User: The target is a DUF3227 domain-containing protein from a Candidatus Bathyarchaeota archaeon, possibly just one domain of it.

Target: MDEFERLLLKTIDETLRYTFGDVTTQAIYDYLEKKSCPISEIPRKLNTFSIELRMILGTGRRQILGSAAILEKTILKKLCLKLGIEFNEKGPVVFSDYIKKLREVYNHGKVRKF

Starting nanobody, numbered sequentially: QVQLVESGGGLVQAGGSLRLSCAASGSISDNSIVGWYRQAPGKQRELVATILPVGYTGYADSVKGRFTISRDNAKNTVYLQMNSLKPEDTAVYYCRHALLGPGGLIDYWGQGTQVTVSS

Predicted structure:
């Protein structure tokens, strides 16, 4: 697991625990493990992570984004902050695509201020 | 405005059972995460059981196998079935509905219901 992936996992974990608390976060992780997406594999299974978040948190229905999409955006914003990169509202809509873009930027400028 | 009303608390002997209810009044999302928290005198509030929108549940180790959370969306009510009660389960029990919206976390708390377990 490289440095970018460690930072991504730390950001996901912090976001989940801050938002939902430890018991709920563990329930989410237990579910993901049953879906072959254990914590250590999330960075390599981002599409599965995104799909399963929607299954357990709901998808927006009537007028607003679902909790899963909002959580993903929160993760992206926090990761951008940690990387010293400004969050781009015009960036990729799909969570995994945005993470790929951030990894590309990270690899081009390995030394960035946080 | 949304209000949460807990009920079903009371005095029970150790080994007994209670069923708590958390009824929501007003408009609340089916996508909320519901938790039961408890707070004993002089202690911090702790989450003991949670139910996710699709019905997946989680429990604190101290209550696993004894407590069961369930959700009836038609009645807008969440239940906590508490079996094999122990004196250390004595606390005020609160329900919480949490929803992550565009502006951040929106949560509602009930006023609490007292559970007292005598030895």
């Amino acid at each position: 697991m490289d440095e970018f992936e460690r930072l991504l996992l730390k950001t996901i974990d912090e976001t989940l625990r801050y938002t939902f608390g430890d018991v709920t976060t563990q329930a989410i992780y237990d579910y993901l493990e049953k879906k072959s997406c254990p914590i250590s594999e999330i960075p390599r299974k981002l599409n599965t992570f995104s799909i399963e978040l929607r299954m357990i948190l709901g998808t927006g229905r009537r007028q607003i984004l679902g909790s899963a999409a909002i959580l993903e955006k929160t993760i992206l914003k926090k990761l951008c902050l940690k990387l010293g990169i400004e969050f781009n509202e015009k960036g990729p809509v799909v969570f995994s695509d945005y993470i790929k873009k951030l990894r590309e930027v990270y690899n081009h400028g390995k030394v960035r201020k946080f | 405005q949304v209000q949460l009303v807990e009920s079903g608390g009371g005095l029970v002997q150790a080994g007994g059972s209670l069923r708590l209810s958390c009824a929501a009044s007003g408009s609340i999302s089916d996508n909320s995460i519901v938790g039961w928290y408890r707070q004993a005198p002089g202690k911090q509030r702790e989450l003991v059981a949670t139910i996710l929108p699709v019905g997946y549940t989680g429990y604190a180790d101290s209550v696993k196998g004894r407590f069961t959370i369930s959700r009836d969306n038609a009645k807008n009510t969440v239940y906590l079935q508490m079996n094999s009660l122990k004196p250390e389960d004595t606390a005020v029990y609160y329900c919480r509905h949490a929803l992550l919206g565009p502006g951040g976390l929106i949560d509602y708390w009930g006023q609490g219901t007292q559970v007292t377990v005598s030895s």

What is the site like?

Advisor: It is mostly helical, with hydrophobic target residues such as Phe20, Ile28, Ile56, Leu57 and Ile70 facing the binder's CDR loops. All structures and binding outcomes here are computed, not measured.

User: Characterise the binding outcome of Leu52Gln+Tyr56Glu+Gly58Glu+Gly101Asp.

Advisor: Predicted binding is greatly impaired, with no reliable pose. In the starting binder's CDR2, Leu52 lies against target Ile28 and Ile56, and Tyr56 against target Tyr31. Polar replacements probably suit these surfaces poorly, though the glycine substitutions could also contribute.

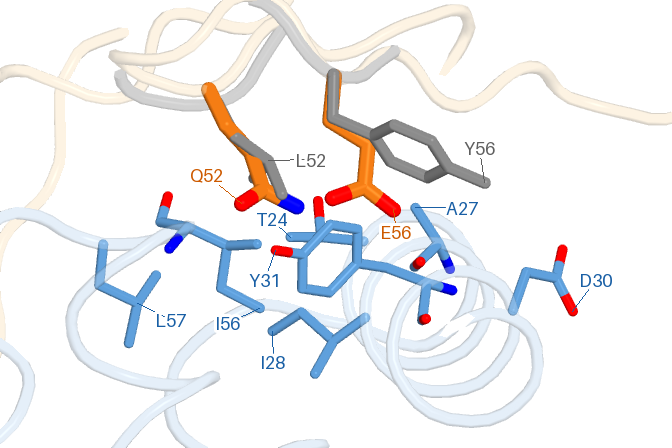
Leu52Gln and Tyr56Glu overlaid on the earlier pose near target Ile28, Tyr31 and Ile56, with old side chains gray, new ones orange and target residues blue. These views use one predicted model apiece and draw its polar contacts as dashes; the text counts only contacts that most of the models share.

User: Is the Tyr56Ile+Gly58Met candidate predicted to bind more strongly?

Advisor: No, it appears far weaker, and its placement is uncertain. Isoleucine removes the ring that meets target Tyr31, while methionine may crowd target Val23 and Ala27, which glycine only grazes.

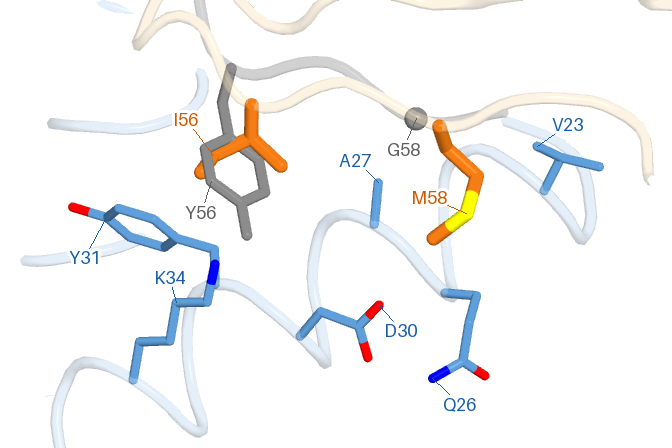
Tyr56Ile and Gly58Met with target Val23, Ala27 and Tyr31.

User: Characterise the effect of Thr50Ser+Leu52Arg+Leu105Ile.

Advisor: Very unfavourable: predicted binding suffers and no dependable pose emerges. Binder Thr50 touches and hydrogen-bonds to target Thr24. Serine lacks its methyl group, and arginine may bring unwelcome charge to the target's isoleucines.

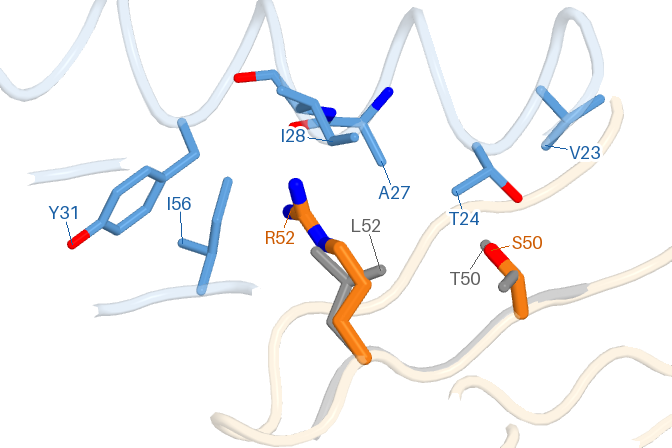
Leu52Arg and Thr50Ser overlaid on the earlier pose near target Thr24, Ile28 and Ile56.

User: Tell me whether Ile33Val+Leu52Arg+Pro53Asp improves affinity.

Advisor: No, predicted affinity drops sharply, without a trustworthy pose. Binder Ile33 in CDR1 covers target Phe20, Thr24 and Leu57, and binder Pro53 meets target Ile56 and Leu57. A shorter side chain and new charges plausibly spoil this hydrophobic fit.

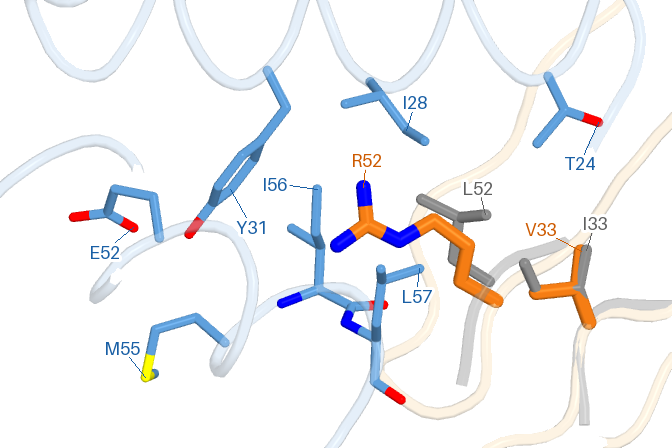
Ile33Val and Leu52Arg overlaid on the earlier pose near target Thr24, Ile56 and Leu57.

User: What is the outcome of Thr50Pro+Gly58Ser+Gly101Leu+Pro102Arg?

Advisor: Modelled binding is severely impaired, leaving the pose unresolved. Proline removes the hydroxyl that bonds to target Thr24 and may distort the binder's strand. Arginine also replaces a CDR3 proline resting on target Ile70, so the cause is ambiguous.

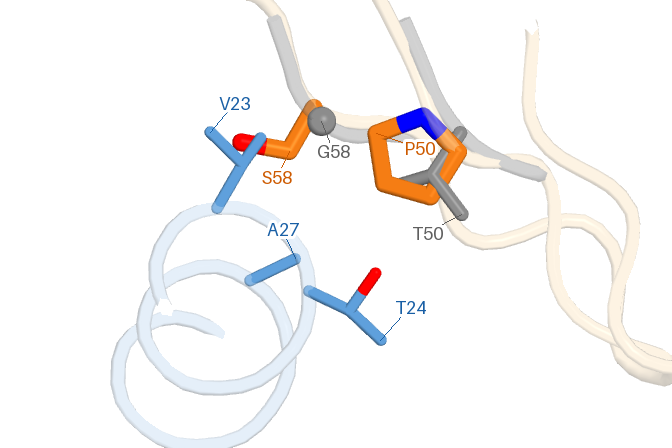
Thr50Pro and Gly58Ser overlaid on the earlier pose near target Val23, Thr24 and Ala27.

User: Should Asn31Met+Leu52Pro+Val54Leu+Gly101Leu bind more strongly?

Advisor: No, it is predicted to bind much more weakly, with no convincing placement. Binder Leu52 and Val54 together contact target Ile28, Met55 and Ile56. The replacements are nonpolar, so shape or backbone strain may be responsible.

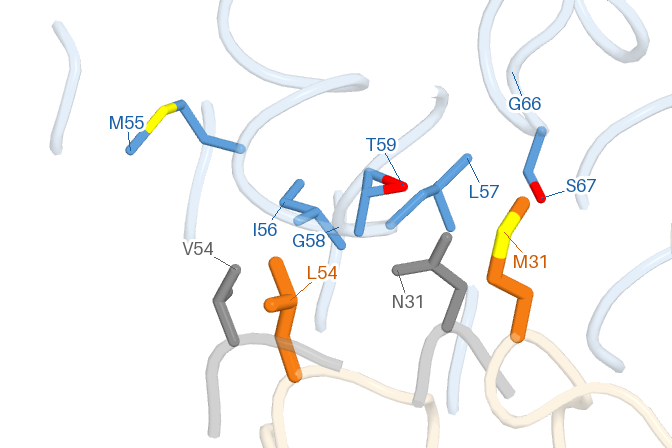
Val54Leu and Asn31Met with target Met55, Ile56, Leu57 and Gly58.

User: What effect does Asp30Ser+Ser32Tyr have?

Advisor: Favourable: predicted binding improves, and this becomes the working design. Neither CDR1 position touches the target steadily before or after, and binder Thr50 loses its hydrogen bond to target Thr24. The contacts do not explain the gain.

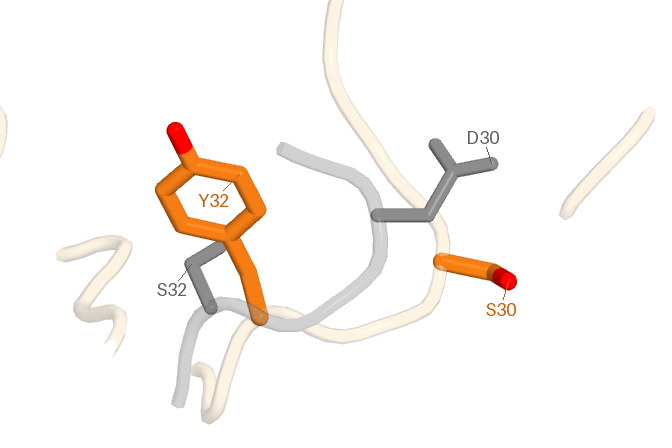
Asp30Ser and Ser32Tyr, with no target residue close enough to draw.

User: Does Leu100Phe+Leu105Ile improve affinity?

Advisor: No, predicted affinity drops. In CDR3, Phe100 retains leucine's contacts with target Thr19 and Ser67, including the backbone hydrogen bond to Ser67, but loses target Ile70 and Leu71. Binder Ile105 gives up leucine's contact with target Phe20. Either loss could matter.

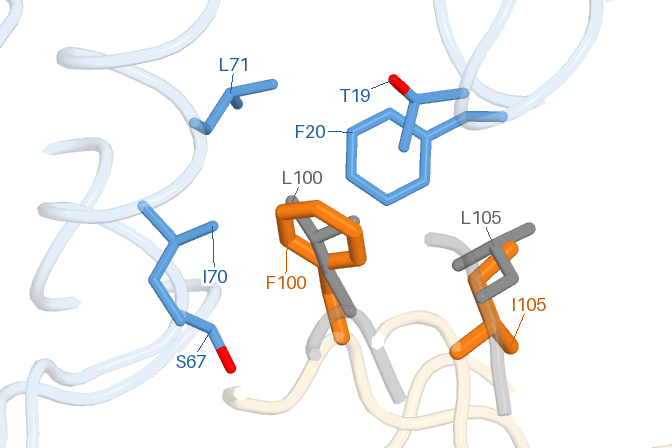
Leu100Phe and Leu105Ile with target Thr19, Phe20, Ile70 and Leu71.

User: Characterise the outcome of Leu52Ile+Tyr56Arg+Leu100Pro+Leu105Tyr.

Advisor: Predicted binding is greatly impaired, with no credible pose. Every altered residue touches the target in the working design. Proline, lacking an amide hydrogen, may break the backbone bond to target Ser67, while arginine replaces the ring beside target Asp30 and Tyr31.

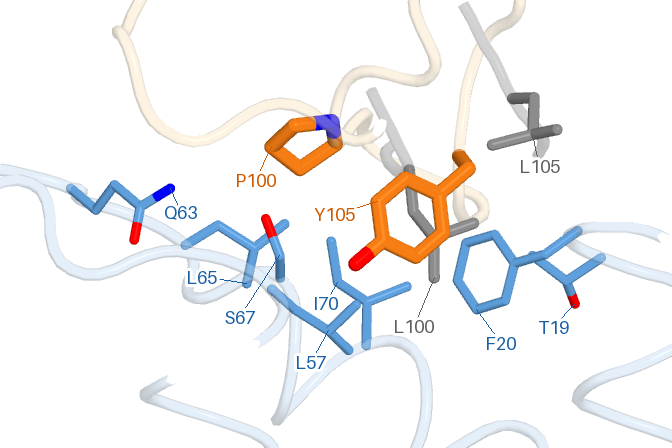
Leu100Pro and Leu105Tyr with target Thr19, Phe20, Ser67 and Ile70.

User: Is Ser27Leu+Pro53Ala+Ala98Gln+Gly103Asp predicted to bind more strongly?

Advisor: Yes, it appears stronger and becomes the working design. Where proline simply rests on target Ile56, Ala53 forms a backbone-to-backbone hydrogen bond with it and touches target Leu57, plausibly helped by its freed amide. Binder Val54 bonds similarly to target Met55, Gln98 newly bonds to the backbone of target Thr19, and Thr50 regains its bond. Binder Leu27 and Asp103 make no steady contact. No substitution can be credited alone.

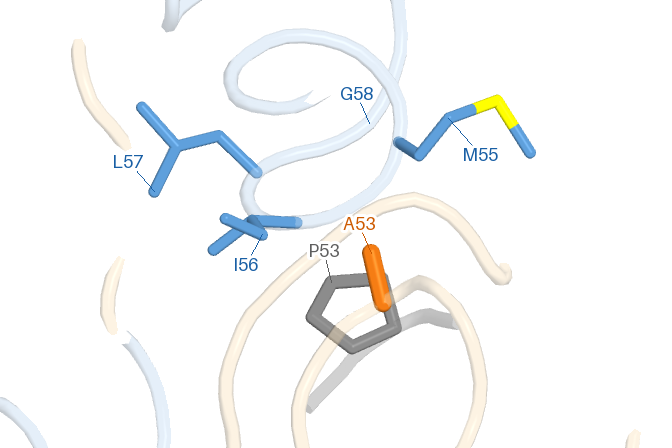
Pro53Ala with target Met55, Ile56 and Leu57.

User: Characterise the effect of Ala53Pro+Val54Phe+Gln98Asp+Leu100Tyr.

Advisor: Very unfavourable: predicted binding suffers. The binder loses its hydrogen bonds to the backbone of target Ile56, Met55 and Thr19, and Phe54 lacks valine's contact with target Tyr31. Binder Tyr100 adds target Thr19, Ile70 and a hydrogen bond to Thr74, apparently too little to compensate.

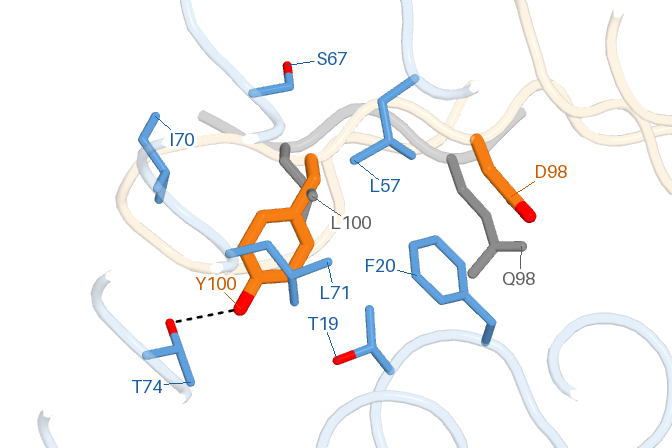
Leu100Tyr and Gln98Asp with target Thr19, Phe20, Ile70 and Thr74.

User: Tell me whether Leu100Tyr+Pro102Gly+Ile106Pro improves affinity.

Advisor: Yes, predicted affinity improves, making this the working design. Binder Tyr100 keeps leucine's contacts with target Ser67 and Leu71 and adds Thr19 and Ile70. Position 102 still only brushes target Ile70, and 106 makes no steady contact. Broader coverage may help, as may a reshaped CDR3.

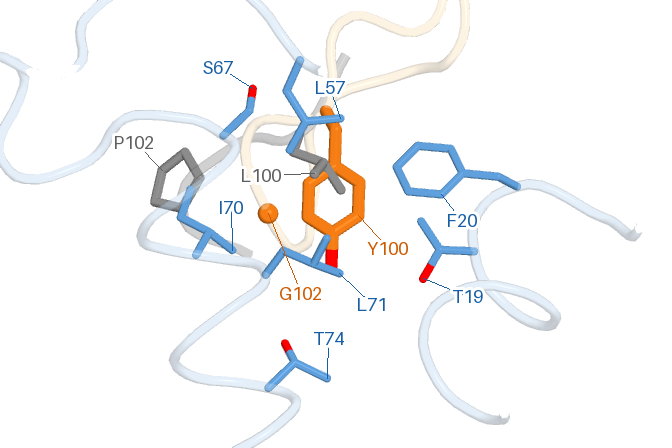
Leu100Tyr and Pro102Gly with target Thr19, Ser67, Ile70 and Leu71.

User: What is the outcome of Tyr32Asp+Leu52Thr+Tyr56Leu+Tyr100Phe?

Advisor: Modelled binding is severely impaired, and the pose is unreliable. Binder Tyr56 now spans target Ala27, Asp30, Tyr31 and Lys34, which leucine probably cannot match. Threonine also offers less nonpolar surface to target Ile28 and Ile56, and the other substitutions may contribute.

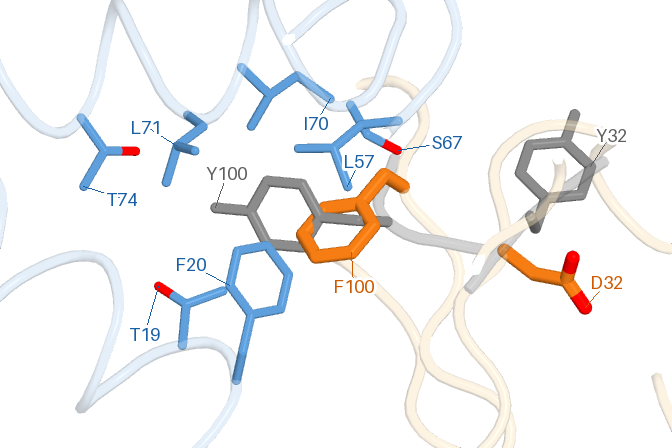
Tyr100Phe and Tyr32Asp with target Leu57, Ile70 and Leu71.

User: Should Ile33Val+Thr50His bind more strongly?

Advisor: No, it is predicted to bind far more weakly, without a settled pose. Both original residues meet target Thr24. Valine may leave a gap there, and histidine may be too bulky.

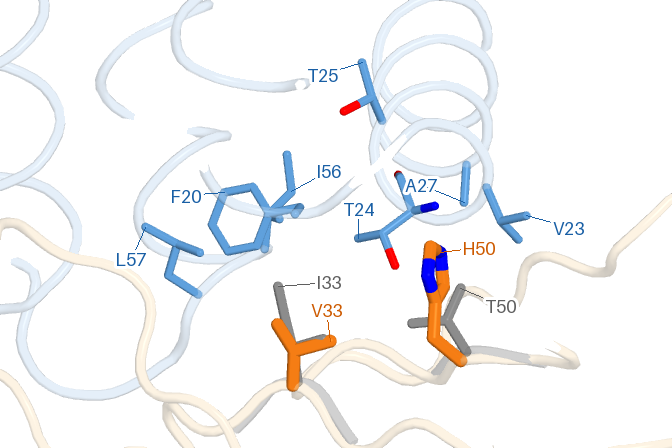
Thr50His and Ile33Val overlaid on the earlier pose near target Phe20, Thr24 and Leu57.

User: What effect does Tyr32Gln+Thr57Tyr have?

Advisor: Very unfavourable: predicted binding suffers. Before and after, these positions only graze target Leu57 and Ala27, respectively. Binder Val54 loses its backbone bond to target Met55, suggesting a loop shift, but the contacts hardly explain so large a drop.

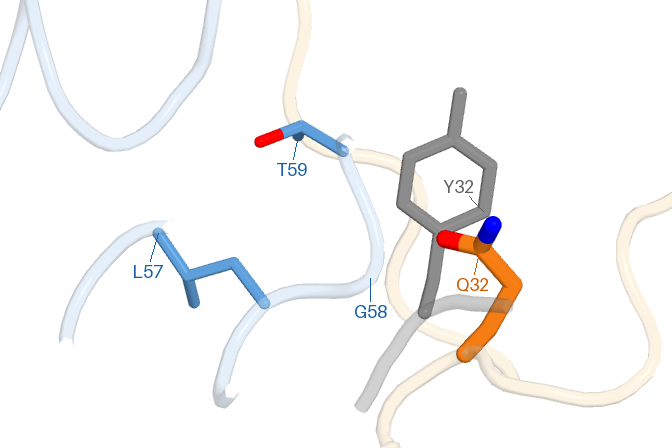
Tyr32Gln with target Leu57, Gly58 and Thr59.

User: Does Tyr100Leu+Gly101Thr improve affinity?

Advisor: No, predicted affinity is about steady, so the working design stays. Binder Leu100 matches tyrosine's contacts and backbone bond, while Thr101 merely skims target Ile70. The earlier gain may therefore not depend on tyrosine itself.

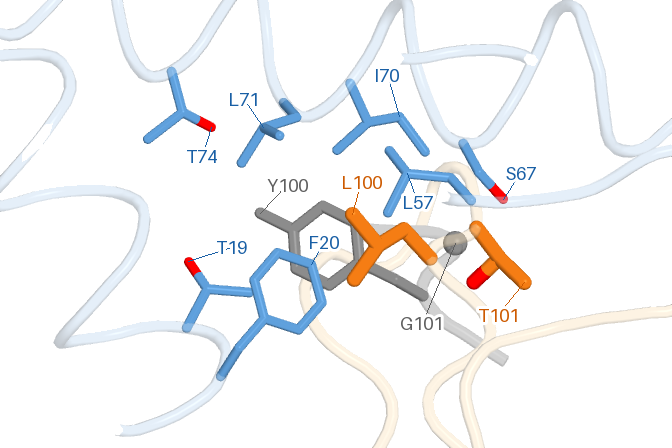
Tyr100Leu and Gly101Thr with target Thr19, Ser67, Ile70 and Leu71.

User: Which design is best overall?

Advisor: The one carrying Ser27Leu+Asp30Ser+Ser32Tyr+Pro53Ala+Ala98Gln+Leu100Tyr+Pro102Gly+Gly103Asp+Ile106Pro. It is predicted to bind far better than the start, with a confidently modelled interface.

Final sequence: QVQLVESGGGLVQAGGSLRLSCAASGLISSNYIVGWYRQAPGKQRELVATILAVGYTGYADSVKGRFTISRDNAKNTVYLQMNSLKPEDTAVYYCRHQLYGGDGLPDYWGQGTQVTVSS

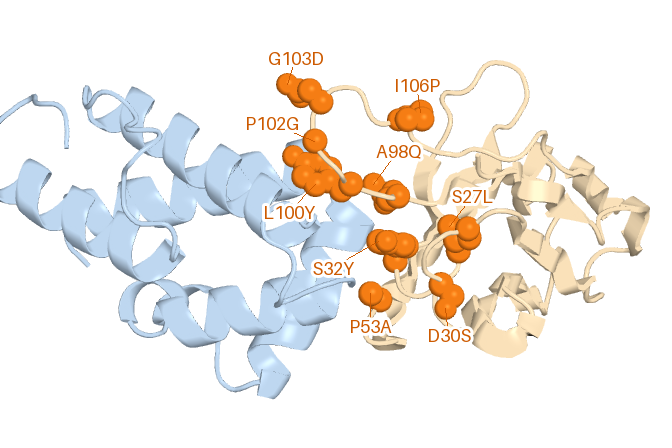
The final complex, target pale blue and binder pale orange, with side chains that differ from the start as orange spheres.

User: What does this target want from a binder?

Advisor: The predictions favor a close hydrophobic fit: binder Ile33 against target Phe20, Thr24 and Leu57, framework Leu47 against target Val23, and Leu52 against target Ile28 and Ile56. They also favor a small hydroxyl-bearing Thr50 beside target Thr24 and aromatic Tyr56 along the helix carrying target Tyr31.

Compact Ala53 and Val54 allow backbone pairing with target Ile56 and Met55. In CDR3, Gln98 ends up against target Phe20, and position 100 suits tyrosine or leucine, covering target Ile70 and Leu71 while its backbone bonds to Ser67.

The predictions argue against charge in the hydrophobic patch, proline at binder positions 50, 52 or 100, and returning proline to 53. Every candidate altering Ile33, Thr50, Leu52 or Tyr56 fares far worse, although none tests a substitution alone.